# A minibinder against a TerB family protein

The starting design is an 89-residue minibinder that lays three helices against a TerB family tellurite resistance protein from Winogradskyella.

Target sequence: MSEELLTRLGCLFYAIAKADNNLSFHEYFKLTEILEKHWQHIGETNIAYIKSKFNTLQENNAAAAACFNAFLEFLHQYPNLFDDEFKTLILKTANEIAYAYAKINKSELNFMARLSLEFKK

Starting design: NDEEPTEVDHAFWRKLQKIFLKYQADSVALAIELMEKEFKKAIKNGKPLTKYLIRHLRELFPELKQLVAEADAASGGGAAKAAAKAANN

In silico complex, binder last:
Amino acid sequence: MSEELLTRLGCLFYAIAKADNNLSFHEYFKLTEILEKHWQHIGETNIAYIKSKFNTLQENNAAAAACFNAFLEFLHQYPNLFDDEFKTLILKTANEIAYAYAKINKSELNFMARLSLEFKK
Amino acid sequence: NDEEPTEVDHAFWRKLQKIFLKYQADSVALAIELMEKEFKKAIKNGKPLTKYLIRHLRELFPELKQLVAEADAASGGGAAKAAAKAANN
Repeated sequence: MSEELLTRLGCLFYAIAKADNNLSFHEYFKLTEILEKHWQHIGETNIAYIKSKFNTLQENNAAAAACFNAFLEFLHQYPNLFDDEFKTLILKTANEIAYAYAKINKSELNFMARLSLEFKK
Repeated sequence: NDEEPTEVDHAFWRKLQKIFLKYQADSVALAIELMEKEFKKAIKNGKPLTKYLIRHLRELFPELKQLVAEADAASGGGAAKAAAKAANN
């Protein structure tokens, strides 16, 4: 996997976890659990890279919407990287992140709806 | 003015979130419809939701429906544009 793809996945997962809420340090550990559950096949180094980008965005208090849009821009630029199996994995991961941070939050479902609609194009 | 969310609010939100996450892969429009049906049922049955959650949901459903409408227009617009080019045949 390229570093740019790993970065954009970090942007996506951060945006969903952040949504309208301020993240706490516990959210980083929940991401770790979810990635290790579903993404073992890409290896520890690649998982660590995604987590590192998530952490950087959190430290900088990056705007969730901007990070979500950064993922969509990459998806539109390189649609061939996202076959149906990979889209399913990304959606499953995003769903688990959304459920793990189950605060009352309309931005979260907005992002999830947009992601699902984009993947069906 | 709004009350703080209650445990009933959080449980109901989680129920709606679960519906969305279960059905979104098949159809985002269907997922929204099922969530809205569940919300209307809760109101009809007198579930003690706070004004905070009720207002939040009443704002949310139109936003989600707008996203579906925009995606349909973009898909239909793209298909119409492609069909227009193909109609040179």

The site is a target loop, Ala102 to Asn105, and the helices on either side. The binder's helix 1 spans it, helix 2 meets the target's Ala113 and Leu117, and helix 3 runs from the loop to Leu117.

All structures and effects here come from computer prediction, and no experiment has confirmed them. Each mutant is compared with the parent sequence, the best design up to that point.

## Around the target's Ile104 and Leu109

H10R+W13F changes two helix 1 residues that touch the target's Ile104. Trp13 also meets the target's Lys103, Asn105 and Leu109, and hydrogen-bonds to the Lys103 backbone. Predicted binding is far weaker. Arg10 only grazes Ile104, and Phe13, lacking the indole NH, loses the hydrogen bond. Either change could be responsible.

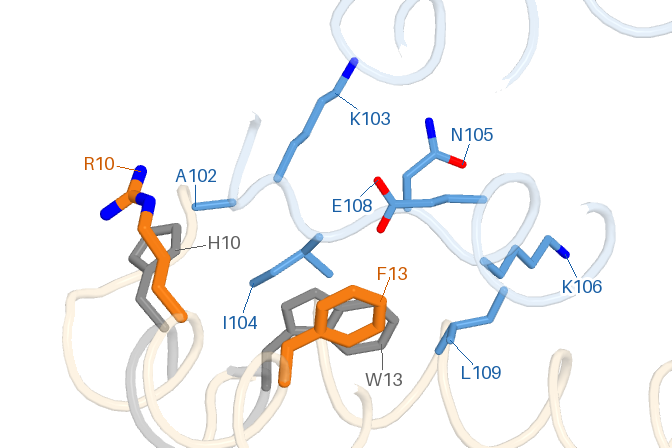
H10R+W13F near the target's Lys103, Ile104 and Leu109, with old side chains gray, new ones orange and target residues blue. The close-ups each come from a single predicted structure, whose polar contacts are dashed; the text goes by what most predictions agree on, which may be fewer bonds.

L60E puts a charge in helix 3, where leucine rests against the target's Lys106 and Leu109. The mutant has much weaker predicted binding. The binder adopts a different pose, with Glu60 against the target's Asn105, probably because a carboxylate suits the original nonpolar contact poorly.

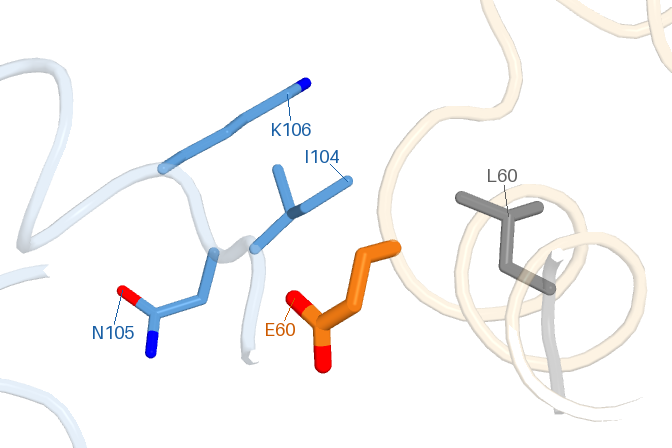
L60E near the target's Ile104, Asn105 and Lys106, with the old binder overlaid on the new pose.

W13E+A25Y replaces the tryptophan at the loop and an alanine whose backbone hydrogen-bonds to the target's Lys120. Predicted binding falls sharply, and no reliable pose emerges. Trading a broad ring for a charge is a plausible cause, though the bulky Tyr25 may contribute.

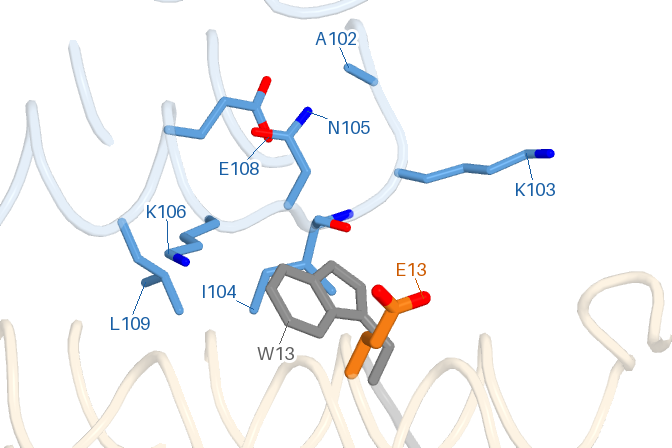
W13E beside the target's Lys103, Ile104, Asn105 and Leu109.

H10M changes only the histidine lying against the target's Ile104. Predicted binding is much weaker. Met10 still touches Ile104, so the contacts do not explain the loss.

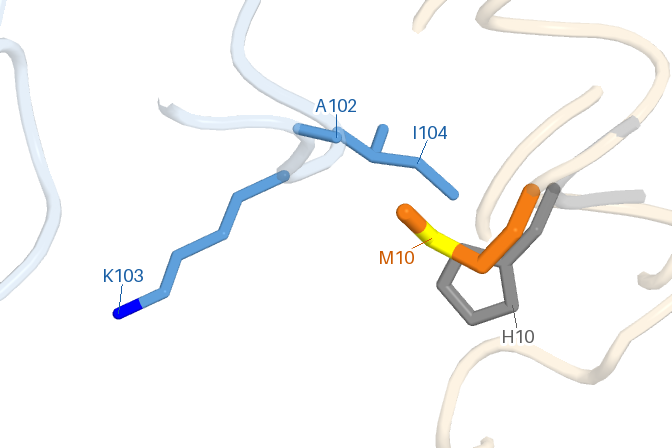
H10M beside the target's Ala102, Lys103 and Ile104.

F20Y adds a hydroxyl to the helix 1 ring that sits against the target's Leu109, Met112 and Ala113. The result is far weaker predicted binding, with no dependable placement of the binder. This nonpolar patch may offer the hydroxyl neither room nor a partner.

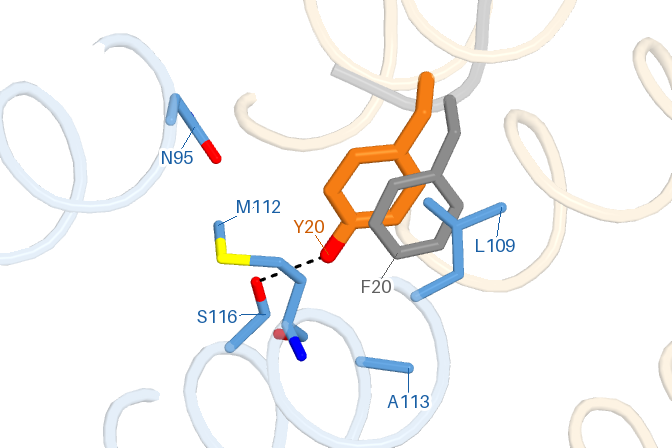
F20Y among the target's Leu109, Met112 and Ala113.

D26E+L53E lengthens an aspartate whose backbone bonds to the target's Lys120 and replaces a leucine touching the target's Ile104. Predicted binding weakens greatly. Glu26 loses that bond, and Glu53 stays against Ile104, while the binder's Pro5 leaves it. A charge beside isoleucine is probably costly, but the two changes cannot be separated.

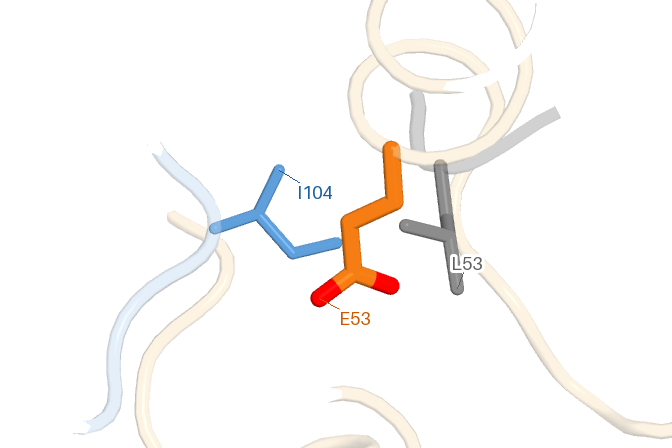
L53E next to the target's Ile104.

P5M+L60V alters the proline touching the target's Ile104 and the leucine against its Lys106 and Leu109. Predicted binding is far weaker, and the pose is uncertain. Valine may be too short to stand in for Leu60, although losing the rigid proline could also matter.

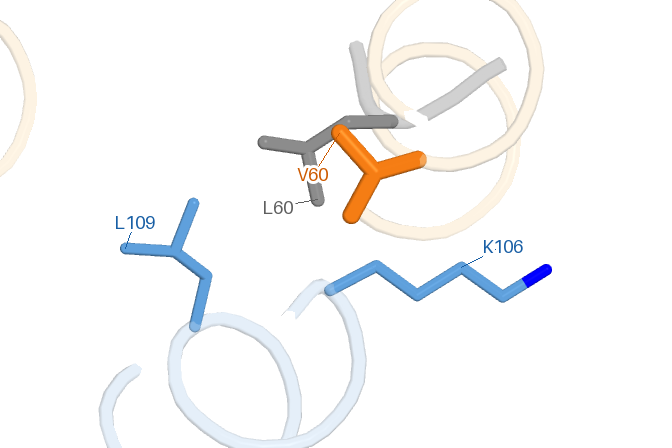
L60V facing the target's Lys106 and Leu109.

## Along the target's two helices

Q24A+A25G trims the end of helix 1. Gln24 hydrogen-bonds to the target's Asn95 and, through a backbone bond, to Ser116, while the Ala25 backbone bonds to the target's Lys120. Much weaker binding is predicted. Gly25 keeps its bond, but Ala24 loses both and only brushes Ser116. Lost reach and glycine's tendency to loosen helices are both possible causes.

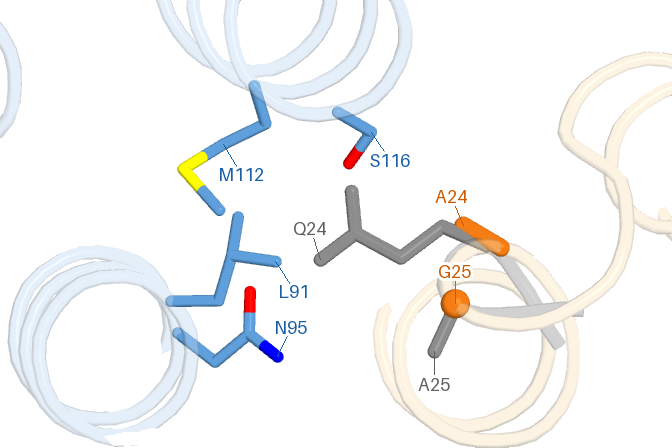
Q24A+A25G near the target's Leu91, Asn95, Met112 and Ser116.

L64P changes a helix 3 leucine in faint contact with the target's Leu109, Asn110 and Ala113. Predicted binding drops steeply. Pro64 touches Leu109, but the binder's Trp13 loses that residue and its Gln24 loses the bond to the target's Asn95. Proline probably distorts the helix and removes support that leucine provides.

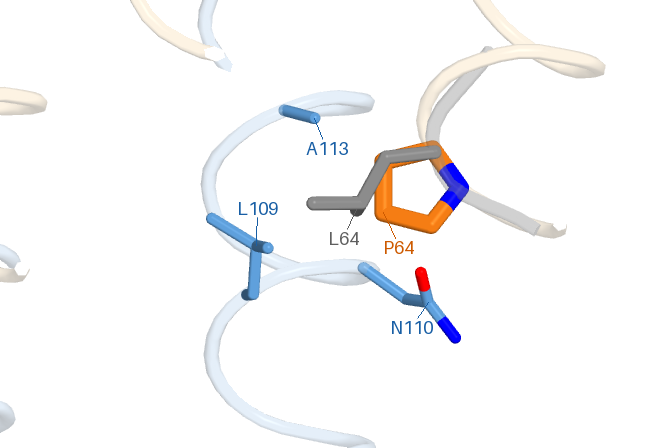
L64P near the target's Leu109, Asn110 and Ala113.

R14L+Q17G alters the middle of helix 1. Arg14 lies against the target's Tyr99 and Ala102, while Gln17 touches Tyr99 and hydrogen-bonds to the target's Glu108 and Ala98 backbone. Predicted binding is far weaker, with no trustworthy pose. Glycine cannot make those side-chain bonds, though Leu14 may share the blame.

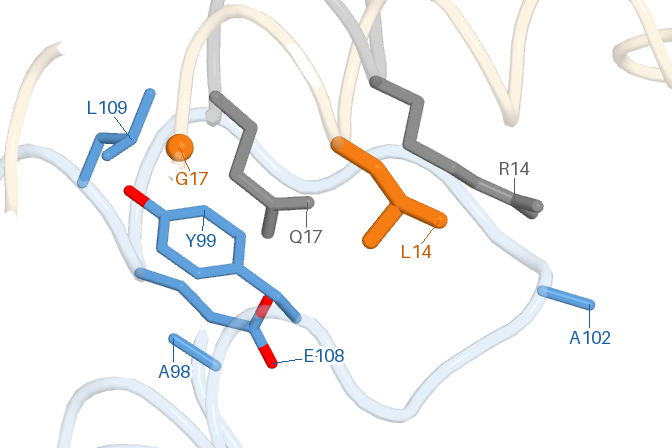
R14L+Q17G facing the target's Ala98, Tyr99, Ala102 and Glu108.

Q17N+S27T shortens the same glutamine and adds a methyl to a loop serine that skims the target's Lys120. This mutant also has much weaker predicted binding and no settled pose. Asparagine keeps the amide but may not reach both of glutamine's partners. The effect of Thr27 is not isolated.

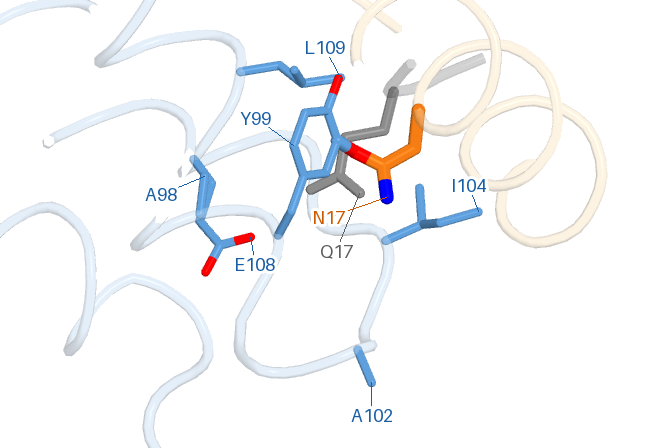
Q17N near the target's Ala98, Tyr99 and Glu108.

## Helices 2 and 3 of the binder

V28I enlarges the helix 2 valine that meets the target's Ala113 and Leu117. Predicted binding is weaker. Ile28 keeps both contacts and adds the target's Ser116, so the extra carbon may crowd a space that valine already fills.

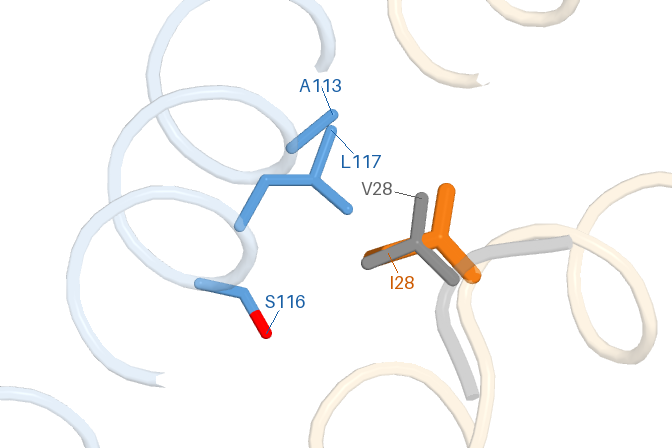
V28I against the target's Ala113, Ser116 and Leu117.

Y52F+E63R removes the hydroxyl from a tyrosine touching the target's Ile104 and reverses a charge that forms a salt bridge with the target's Lys106. Predicted binding is essentially unchanged. Phe52 still meets Ile104, while Arg63 loses the bridge and only grazes the target's Asn110. The bridge looks dispensable, perhaps because the binder's Glu59 also pairs with Lys106, though the changes could offset each other.

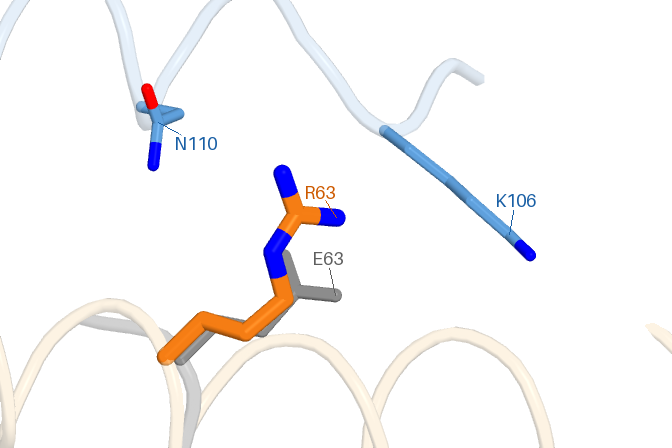
E63R near the target's Lys106 and Asn110.

L64V shortens the leucine that lightly touches the target's Leu109, Asn110 and Ala113. The predicted binding becomes far weaker. Val64 no longer reaches Leu109, and the binder's Leu67 loses Asn110. Valine and proline are both smaller than leucine and less suited to helices, which suggests that Leu64 helps hold the binder in shape.

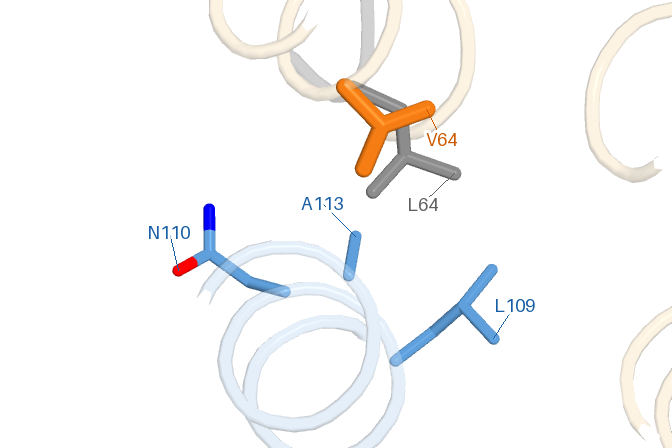
L64V near the target's Leu109, Asn110 and Ala113.

M35I+H56Q changes a helix 2 methionine that grazes the target's Leu109, and a histidine that contacts the target's Ile104, Asn105 and Lys106 and hydrogen-bonds to the Lys106 backbone. Predicted binding is stronger, and this mutant becomes the parent sequence.

Ile35 makes no consistent target contact and Gln56 only brushes Lys106. In helix 1, however, Lys18 gains the target's Tyr99, and Leu21 gains Met112 and a backbone bond to Asn95, while Phe20 loses Met112. The binder may be settling more favorably as a whole, but neither change can be credited alone.

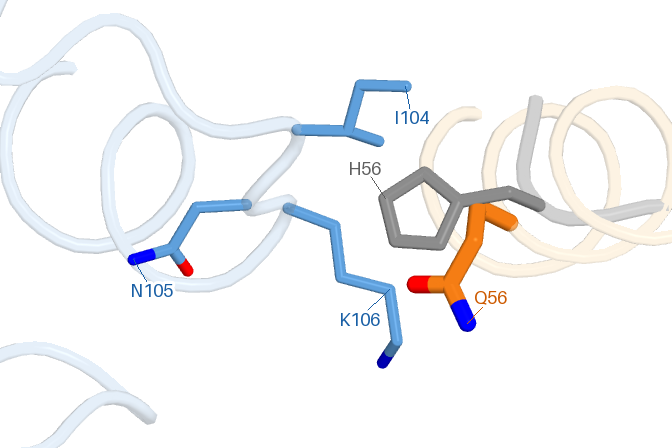
H56Q beside the target's Ile104, Asn105 and Lys106.

## Helix 1 near the target's Met112

Q24Y replaces a glutamine that now touches the target's Met112 as well as bonding to Asn95 and Ser116. Stronger binding is predicted, so the change joins M35I+H56Q in the parent sequence. Tyr24 keeps both hydrogen bonds and lies against the target's Leu91, Asn95, Met112 and Ser116. The ring likely adds nonpolar coverage that outweighs two losses, the binder's Gln17 contact with Tyr99 and its Leu21 bond to Asn95.

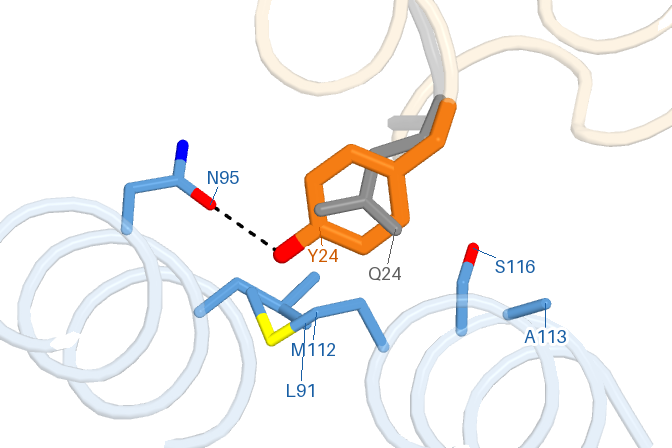
Q24Y among the target's Leu91, Asn95, Met112 and Ser116.

F20Y is now made in this parent sequence, where Phe20 rests against the target's Leu109 and Ala113. Predicted binding is again far weaker, and no reliable pose is found. The same result in both backgrounds suggests that this spot cannot accommodate the hydroxyl.

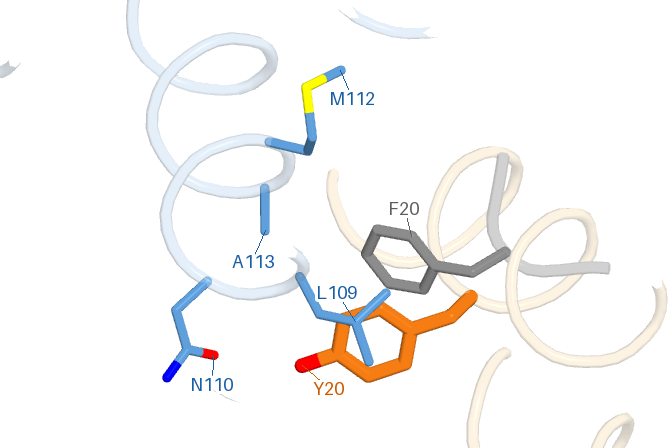
F20Y near the target's Leu109, Met112 and Ala113.

## What this target wants from a binder

The best design carries Q24Y+M35I+H56Q. Its modelled interface is confident, and its predicted binding is far stronger than the starting design's.

Final design: NDEEPTEVDHAFWRKLQKIFLKYYADSVALAIELIEKEFKKAIKNGKPLTKYLIRQLRELFPELKQLVAEADAASGGGAAKAAAKAANN

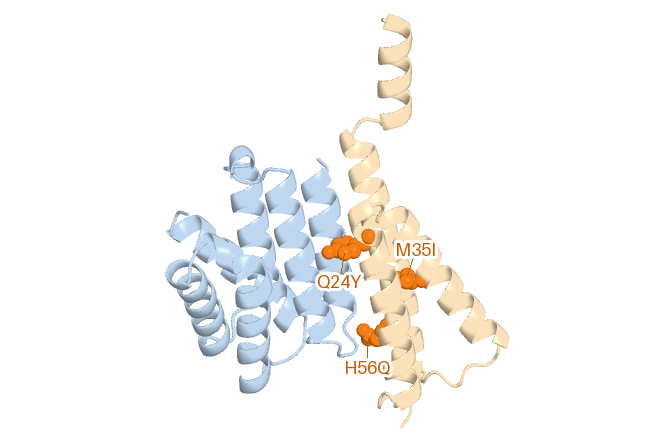
The final complex, with the target pale blue, the binder pale orange and side chains that differ from the start as orange spheres.

The predictions favor an interface carried largely by helix 1. Position 20 prefers phenylalanine against the target's Leu109 and Ala113, and position 24 prefers tyrosine, which covers the target's Leu91 and Met112 while bonding to Asn95. His10 is worth keeping beside the target's Ile104. So are Trp13 and Gln17, which bond to the target's backbone, although they were only changed alongside other residues.

On the other helices, the predictions favor a compact valine at 28, leucines at 60 and 64, and Ile35 together with Gln56. The salt bridge from the binder's Glu63 appears optional. They disfavor a hydroxyl on ring 20, extra bulk at 28, a negative charge at 60 and proline or valine at 64.